Shaping a nanobody against an Alloprevotella DUF2141 protein

The surface this nanobody covers is a stretch of beta strands rich in phenylalanine, bordered by loops that mix greasy and polar side chains. It belongs to the target, a DUF2141 domain-containing protein from Alloprevotella. All structures and binding outcomes here come from computation, and none has been measured.

Target sequence: MKKFLFVLICSAWFGLNQMKAQSLTVHIQGIEQDKGKVFVALFNSQETWLKQSFKSLEQDVTGATCTVTFSDLPKGEYAIAIFHDENGNGTMDFGKMGIPIEKFGFSNDAKCVMGPPAFEDAKIVFEKDAESTINLQKVEL

Starting nanobody: QLQLVESGGGLVQAGGSMRLSCAASRNVFAFTMGWHRQAPGKQRELVAKIRFDFTNYADSVKGRFTISRDNTKNTVYLQMNSLKVEDTAVYYCAAFLLGGGGPYWGQGTQVTVSS

Predicted structure:
């Protein structure tokens, strides 16, 4: 009786601890146009950085900021890429010199010099519920 | 640099289907990949675009066309269903990199829809 009950209690305890959900909340700032959608891609390794997302979310724009939450995340390393698509489906204006005028951002506000930043510059070490703030930017001509 | 090669165009009857392919010389997940078309005497227009896992379509093709990507083959597709004569155009694959880079264009592939 006592040995059987002890095994059941231990098994239940491990099961409950293994199922606890952890979330990364992303606060997005610097949205200049109150239209379209913000698209958020989450990457979980240097090997897949900007080649294949782990998870992705979209949110309709209703103001200068928005918040998205990635739920049920394992512990590990992550990086985030965001873009704001103002018109969703129309002609994409490449602007002067053929560059899109859409705003974008990366975790840690990692900067673009001659293209997207390295995974290491955008990396978030995720161990438990966390928050990240990302300020959208645009390519300066 | 990035090179783009379209294939899959040709002649098809109205109501038919066709799939275009755009082979890229490298992974294009972070690029905005798009299909544009130019009908005779008209301006080139965006048909569909994909970046990461997100897609957008011109109103004239919504529900009929589907853009997709196979990252293992560095290839972007345009599945065109319920084709109409007005879909007749040269279709171009285009790419622009998140955070700068591009635009890059393919040479185009002719799609002709006959009644």
């Amino acid at each position: 009786m006592k040995k059987f009950l002890f095994v059941l209690i231990c098994s239940a305890w491990f099961g409950l601890n293994q199922m606890k959900a952890q979330s990364l909340t992303v606060h997005i700032q610097g949205i200049e146009q109150d239209k379209g959608k913000v698209f958020v891609a989450l990457f979980n390794s240097q090997e897949t950085w900007l080649k294949q997302s782990f998870k992705s979310l979209e949110q309709d724009v209703t103001g200068a900021t928005c918040t998205v939450t990635f739920s049920d995340l394992p512990k590990g390393e992550y990086a985030i890429a965001i873009f704001h698509d103002e018109n969703g489906n129309g002609t994409m204006d490449f602007g002067k010199m053929g560059i899109p005028i859409e705003k974008f951002g990366f975790s840690n506000d990692a900067k673009c010099v001659m293209g997207p930043p390295a995974f290491e510059d955008a990396k978030i070490v995720f161990e438990k519920d966390a928050e990240s703030t990302i300020n959208l930017q645009k390519v300066e001509l | 640099q990035l090179q783009l090669v379209e294939s899959g165009g040709g002649l098809v009857q109205a109501g038919g289907s066709m799939r275009l392919s755009c082979a890229a010389s490298r992974n294009v997940f972070a690029f905005t990949m798009g299909w544009h078309r130019q009908a005779p005497g008209k301006q080139r227009e965006l048909v569909a675009k994909i970046r990461f896992d997100f897609t957008n379509y011109a109103d004239s093709v919504k529900g009929r066309f589907t853009i997709s990507r196979d990252n293992t083959k560095n290839t972007v597709y345009l599945q065109m269903n319920s084709l109409k004569v007005e879909d007749t155009a040269v279709y171009y694959c285009a790419a622009f990199l998140l955070g700068g880079g591009g635009p890059y264009w393919g040479q185009g592939t002719q799609v002709t829809v006959s009644s």

Residues are numbered sequentially along each chain, not by an antibody scheme. Every replacement is in the binder, whose binding loops are CDR1, CDR2 and CDR3. Each variant is made from, and compared with, the best design so far.

1. In CDR1, Asn27 rests on target Lys51, and in CDR2, Asn56 hydrogen-bonds to the backbone of target Gly88. What do p.Asn27Tyr and p.Asn56Leu do? Prediction: The pair is predicted to impair binding severely, so the starting design stays. The variant cannot be placed reliably on the target, leaving no contacts to show which replacement is responsible.

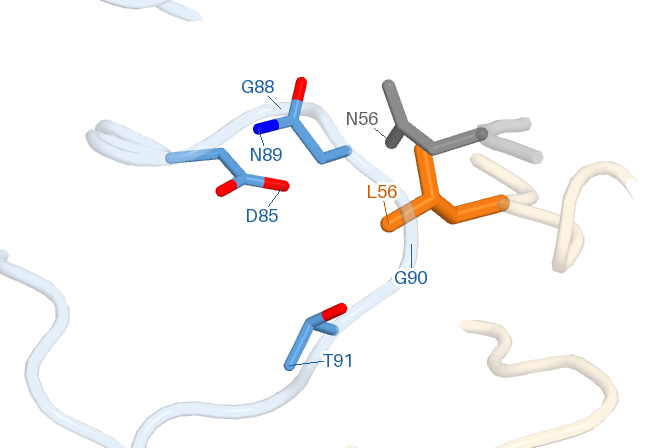
The p.Asn56Leu site, with the old side chain gray, the new one orange, and target residues including Asp85 and Gly88 blue. Dashes in these pictures mark polar contacts in a single prediction; the text goes by what most predictions agree on, which may be fewer bonds.

2. Binder Phe29 lies against target Phe43 and the Leu50 to Ser53 loop, while binder Arg51 touches target Phe83 and forms a salt bridge with target Glu102. How do p.Phe29Tyr and p.Arg51Leu fare? Prediction: Predicted affinity increases, and both are carried forward. Tyr29 keeps the ring's contacts and adds a hydrogen bond to target Ser53. Leu51 stays on target Phe83, though the salt bridge and two hydrogen bonds elsewhere are lost. A nonpolar side chain may suit that aromatic neighbour, but neither replacement can be credited alone.

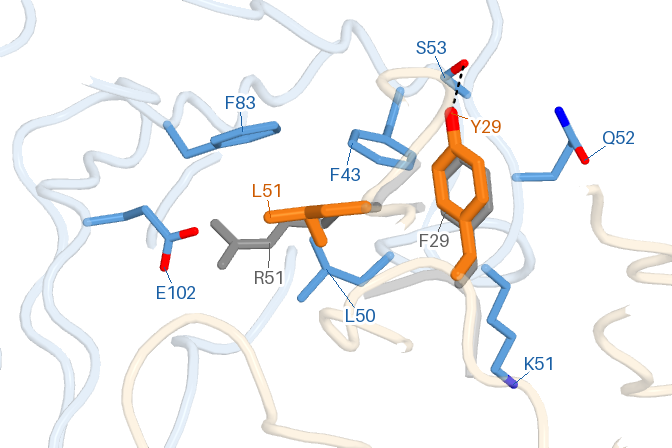
Replacements p.Phe29Tyr and p.Arg51Leu with target Phe43, Ser53, Phe83 and Glu102.

3. Binder Asn27 touches target Lys51, and Phe52 of CDR2 sits among target Ala41, Phe43, Ala81 and Phe83. What follows from p.Asn27Glu with p.Phe52Leu? Prediction: Predicted affinity decreases sharply, and neither is kept. The binder shifts, Glu27 finds no lasting partner, and Leu52 reaches only target Phe43 and Leu50. Leucine may be too small to fill the space over the two target alanines.

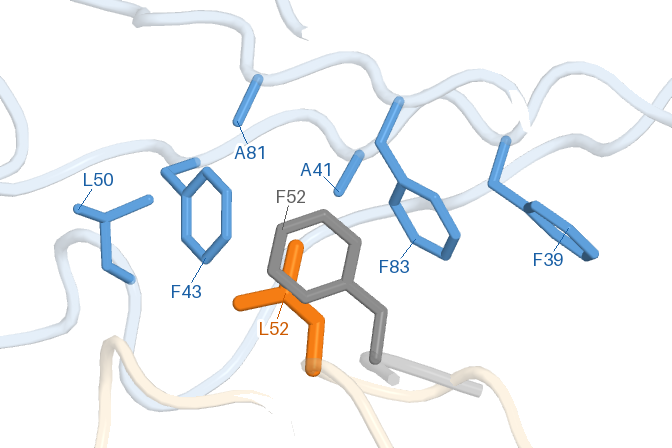
Replacement p.Phe52Leu among target Ala41, Phe43, Ala81 and Phe83.

4. Asp53 of CDR2 grazes target Ser53 and Ser56, while Phe96 of CDR3 meets target Phe94 and Gly98 to Pro100. What about p.Asp53Met with p.Phe96Tyr? Prediction: A large decrease in predicted affinity rules the pair out. No dependable arrangement of the complex emerges. A hydroxyl could be costly against this greasy target loop, but that is conjecture.

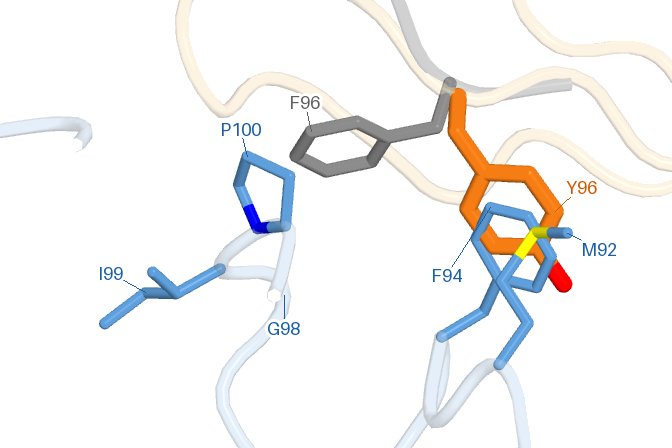
Replacement p.Phe96Tyr, laid onto the earlier design's pose, with target Phe94, Ile99 and Pro100.

5. Tyr57 of CDR2 and Gly102 of CDR3 have no lasting target contact, and binder Gly100 only brushes target Met114, Gly115 and Val139. What comes of p.Tyr57Asn, p.Gly100Ser and p.Gly102Arg? Prediction: The trio is predicted to improve binding and joins the best design so far. Asn57 skims target Asn89 and Gly90, Ser100 keeps the same faint contacts, and Arg102 has no steady partner. The contacts do not explain the gain, though losing two glycines might stiffen CDR3.

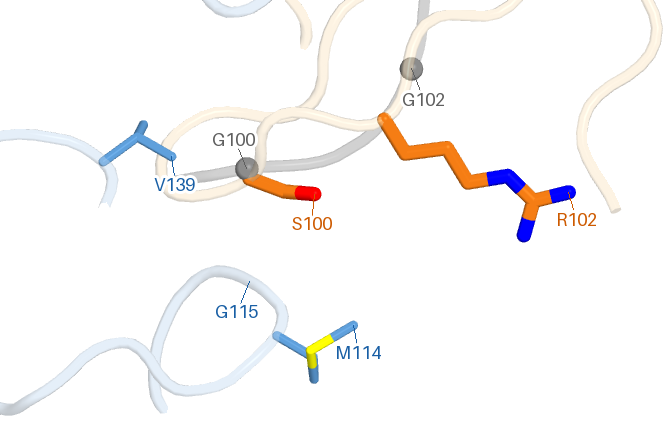
Replacements p.Gly100Ser and p.Gly102Arg with target Met114, Gly115 and Val139.

6. Binder Leu51 touches target Phe83, and binder Asn56 now hydrogen-bonds to target Asp85 and Gly88. How does the design respond to p.Leu51Ile and p.Asn56Asp? Prediction: Predicted affinity is about the same, and the variant is set aside. Ile51 adds target Phe39 and Asp85 as neighbours, but Asp56 disengages, perhaps repelled by target Asp85. Binder Lys49 also loses its salt bridge to target Glu102. Gains and losses may cancel.

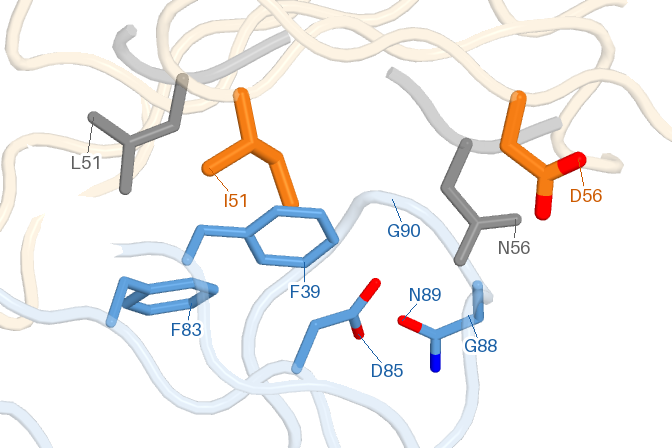
Replacements p.Asn56Asp and p.Leu51Ile with target Phe39, Phe83, Asp85 and Gly88.

7. Binder Tyr29 lies along target Phe43 and Leu50 to Ser53, binder Leu51 on target Phe83, and binder Phe96 on target Phe94, Gly98 and Pro100. What is the effect of p.Tyr29Trp, p.Leu51Val and p.Phe96Tyr? Prediction: They are predicted to impair binding greatly and are dropped. The binder moves, bringing Trp29 to target Leu50 and Pro116 and Tyr96 to target Pro100 and Leu141, while Val51 keeps its partner. One or both enlarged aromatics probably fit the original sites poorly.

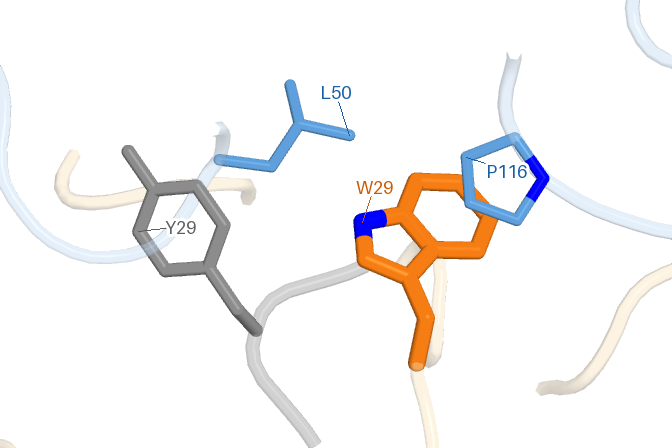
Replacement p.Tyr29Trp, with the old binder laid onto the new pose, beside target Leu50 and Pro116.

8. In CDR3, Phe96 contacts target Phe94, Gly98 and Pro100, whereas Gly101 hardly reaches target Ile99 and Val139. Where do p.Phe96Val and p.Gly101Ile lead? Prediction: Predicted affinity increases, and both are kept. Val96 still meets target Phe94 and Pro100, and Ile101 settles against target Val139 and Leu141. This new hydrophobic contact is a plausible source of the gain, although the smaller residue at 96 may also help.

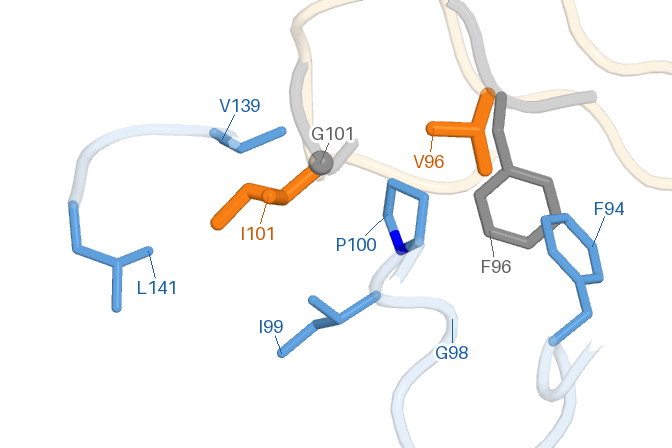
Replacements p.Phe96Val and p.Gly101Ile with target Phe94, Pro100, Val139 and Leu141.

9. Binder Asn27 and Tyr29 hold the target loop around Lys51, and binder Ile101 covers target Val139 and Leu141. What happens with p.Asn27Asp, p.Tyr29His and p.Ile101Ala? Prediction: There is a steep decrease in predicted affinity, and none is retained. Asp27 loses steady contact, His29 keeps only target Leu50 and Lys51, and Ala101 makes just glancing contacts. Thinner hydrophobic packing at two separate sites is the likely cost.

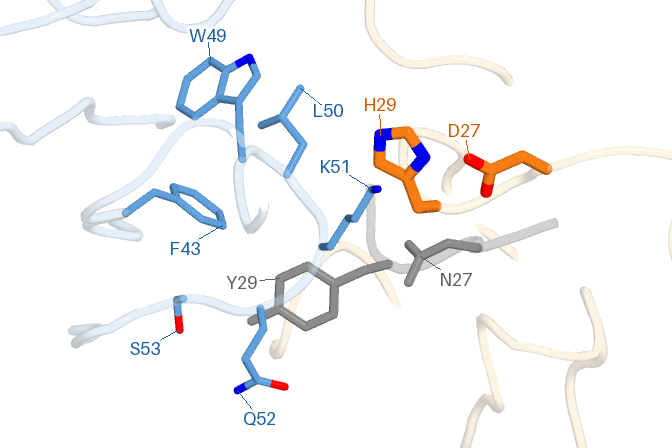
Replacements p.Tyr29His and p.Asn27Asp with target Phe43 and Trp49 to Ser53.

10. Binder Tyr29 hydrogen-bonds to target Ser53, and binder Val96 touches target Phe94 and Pro100. How do p.Tyr29Phe and p.Val96Gly compare? Prediction: Predicted binding is essentially unchanged, so Tyr29 and Val96 stay. Phe29 keeps the ring's neighbours without the hydrogen bonds, and Gly96 merely skims target Met92 and Phe94. This suggests that the ring matters more than the hydroxyl at 29, and that position 96 needs little bulk.

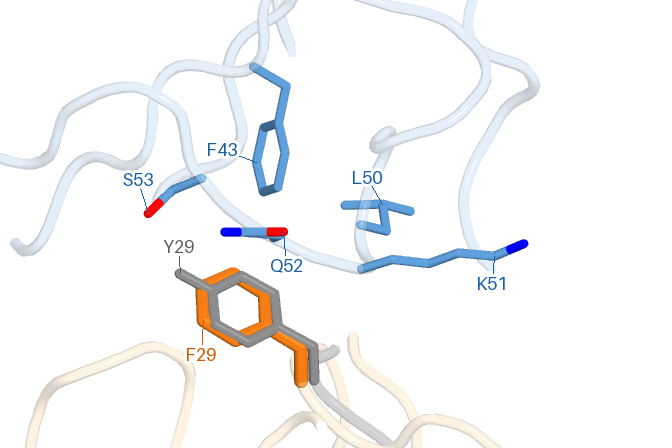
Replacement p.Tyr29Phe against target Phe43 and Leu50 to Ser53.

11. In CDR3, Gly99 lightly touches target Phe104, Cys112, Gly115 and Val139, and Ser100 brushes target Pro100 and Val139. What do p.Gly99Ile and p.Ser100Ile bring? Prediction: They are predicted to impair binding heavily and are discarded. Ile99 presses on a target patch that includes Phe104, Phe106 and Pro116, while Ile100 stays peripheral. However, binder Leu98 loses target Phe104, and binder Phe54 loses target Phe83. The branched side chains may displace established contacts or strain the loop.

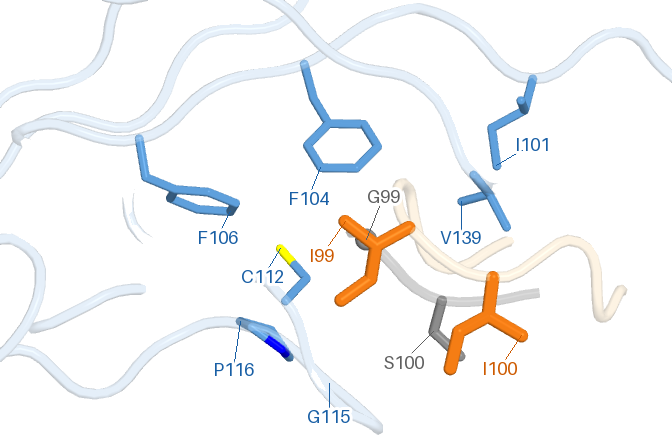
Replacements p.Gly99Ile and p.Ser100Ile with target Phe104, Phe106, Pro116 and Val139.

12. Binder Asn27 leans on target Lys51, and Ala94, at the base of CDR3, on target Phe94. What results from p.Asn27Asp and p.Ala94Gly? Prediction: Predicted affinity hardly moves, and neither is adopted. The binder shifts, leaving Asp27 just in reach of target Lys51 and Gly94 of target Ile99. New contacts may compensate, including a hydrogen bond from binder framework residue His36 to the backbone of target Gly98.

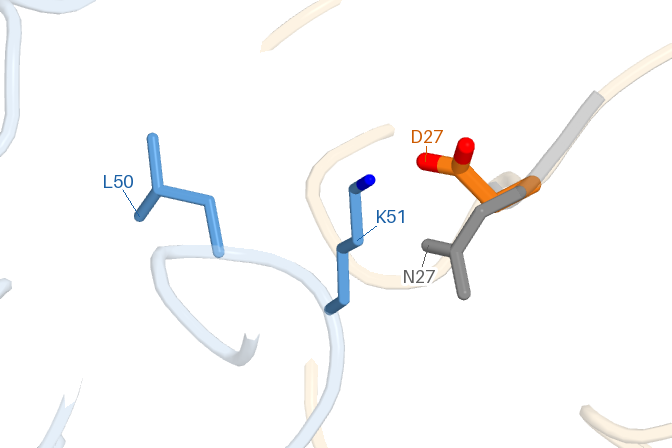
Replacement p.Asn27Asp beside target Leu50 and Lys51.

13. Ala30 of CDR1 touches target Leu50, binder Leu51 meets target Phe83, and binder Ser100 grazes target Pro100 and Val139. How do p.Ala30Pro, p.Leu51Ile and p.Ser100Thr turn out? Prediction: Predicted affinity decreases, and the set is left behind. Pro30 keeps its partner, Ile51 adds target Phe39 and Asp85, and Thr100 remains marginal. Binder Phe52 and Phe54 lose target Phe43 and Phe83, respectively, so disturbed aromatic packing may outweigh the additions.

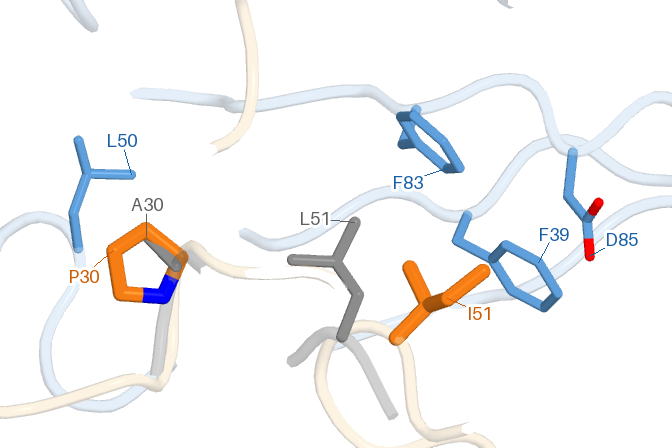
Replacements p.Leu51Ile and p.Ala30Pro with target Phe39, Leu50, Phe83 and Asp85.

14. In CDR2, Leu51 and Phe54 share target Phe83, and Phe54 also touches target Phe39 and Ser56. What of p.Leu51Tyr with p.Phe54Met? Prediction: This variant is predicted to impair binding and is not kept. Tyr51 gains a hydrogen bond to target Asp85, and Met54 lies on target Phe39 and Glu58. Binder Phe52 loses target Phe43 and Phe83, a loss the new bond apparently cannot repay.

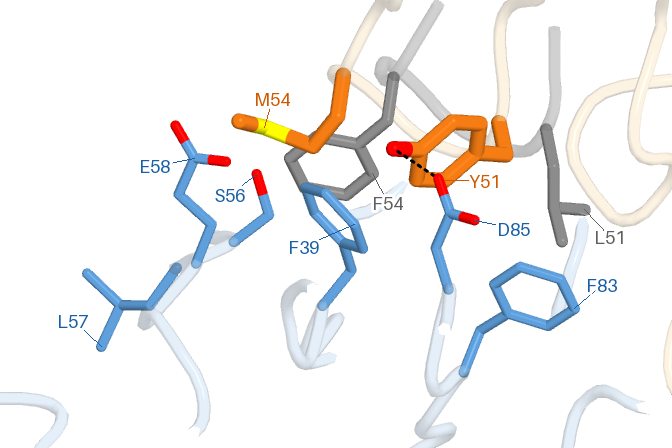
Replacements p.Phe54Met and p.Leu51Tyr with target Phe39, Glu58, Phe83 and Asp85.

15. Binder Asn27 contacts target Lys51, binder Phe54 spans target Phe39, Ser56 and Phe83, and Leu98 of CDR3 sits on target Phe104 and Phe106. What follows p.Asn27Asp, p.Phe54Trp and p.Leu98Met? Prediction: Predicted affinity decreases greatly, so the best design so far stands. Asp27 loosens, Met98 keeps both partners, and Trp54 extends to target Val40 and Ala41. Binder Phe52 loses target Phe83 and binder Tyr29 loses target Ser53, possibly because the bulky tryptophan crowds the site.

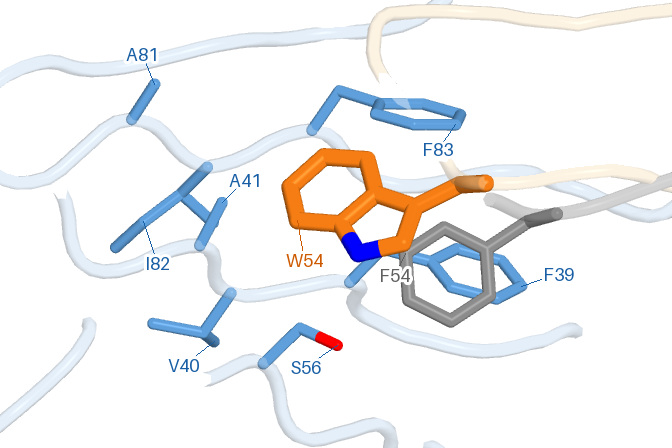
Replacement p.Phe54Trp with target Phe39, Val40, Ala41, Ser56 and Phe83.

16. Binder Tyr29 bridges target Phe43 and the Leu50 to Ser53 loop, while binder Leu51 rests on target Phe83. What do p.Tyr29Lys and p.Leu51Val do? Prediction: The pair is predicted to impair binding severely and is dropped. Val51 keeps its partner, but Lys29 touches only target Lys51, and binder Phe52 loses target Phe83. A flexible, positive chain beside another lysine is probably a poor substitute for a ring, though valine may share the blame.

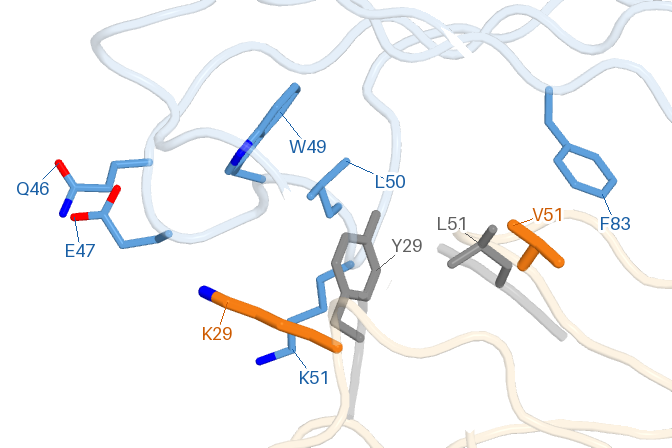
Replacements p.Tyr29Lys and p.Leu51Val, with the old binder laid onto the new pose, near target Leu50, Lys51 and Phe83.

17. Binder Phe54 meets target Phe39, Ser56 and Phe83, and Leu97 of CDR3 meets target Pro116. How do p.Phe54Thr and p.Leu97Met fare? Prediction: Predicted affinity stays roughly level, and neither is carried forward. Thr54 retains only target Phe39, while Met97 preserves the proline contact. The ring at 54 seems dispensable, at least in this pairing.

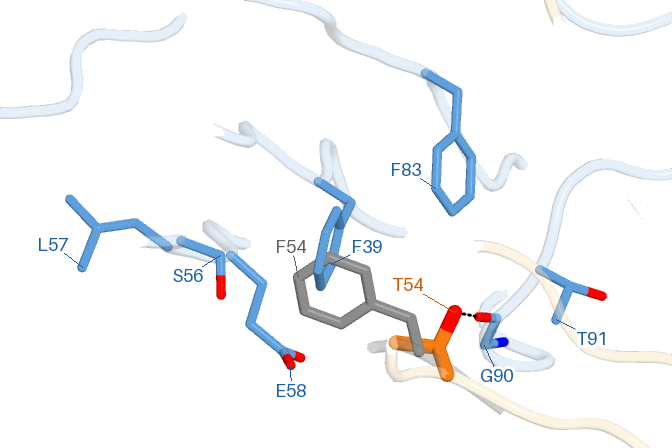
Replacement p.Phe54Thr with target Phe39, Ser56 and Phe83.

18. Binder Asp53 hydrogen-bonds to target Ser53, and neighbouring Phe54 lies on target Phe39, Ser56 and Phe83. What comes of p.Asp53Thr and p.Phe54Leu? Prediction: Little change in binding is predicted, and the variant is not adopted. Both new side chains touch target Phe39, and Leu54 also reaches target Phe83 and Asp85. Binder Phe52 trades target Phe43 and Ala81 for Phe39, so the repacking may balance what is lost.

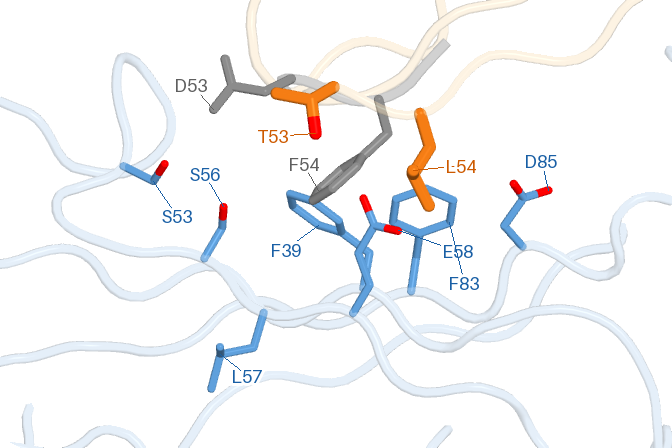
Replacements p.Phe54Leu and p.Asp53Thr with target Phe39, Ser53, Phe83 and Asp85.

The best design overall is variant 8, with a confidently modelled interface and a predicted affinity far above that of the start. It carries p.Phe29Tyr, p.Arg51Leu, p.Tyr57Asn, p.Phe96Val, p.Gly100Ser, p.Gly101Ile and p.Gly102Arg.

Final nanobody: QLQLVESGGGLVQAGGSMRLSCAASRNVYAFTMGWHRQAPGKQRELVAKILFDFTNNADSVKGRFTISRDNTKNTVYLQMNSLKVEDTAVYYCAAVLLGSIRPYWGQGTQVTVSS

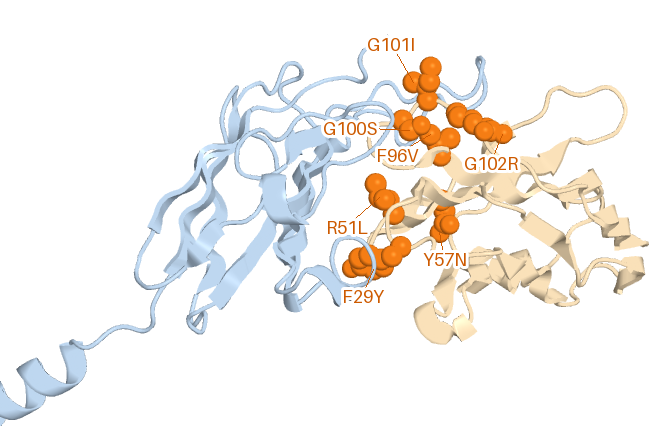
The whole final complex, with the target pale blue, the binder pale orange, and side chains that differ from the start as orange spheres.

Against this target, the predictions favor well-fitted hydrophobic contacts from all three binder loops. In CDR1, they favor tyrosine or phenylalanine at 29, against target Phe43 and the Leu50 to Ser53 loop. In CDR2, they favor phenylalanine at 52, between target Phe43 and Phe83, with a medium aliphatic residue such as leucine at 51. In CDR3, they favor leucine or methionine at 97 on target Pro116, leucine at 98 on target Phe104 and Phe106, and isoleucine at 101 on target Val139 and Leu141. Polar links complete the modelled interface, including binder Lys49 to target Glu102 and binder Asn71 to target Lys51 and Gln52. Binder positions 54 and 96 can accept smaller side chains.

The predictions disfavor variants with tryptophan, histidine or lysine at 29, valine or tyrosine at 51, leucine at 52, tryptophan at 54, tyrosine at 96, or isoleucines at 99 and 100. Each of these comes with other replacements, so individual blame is uncertain. The broader pattern is that added contacts seldom help predicted binding when they pull binder residues 29, 52 or 98 away from their partners.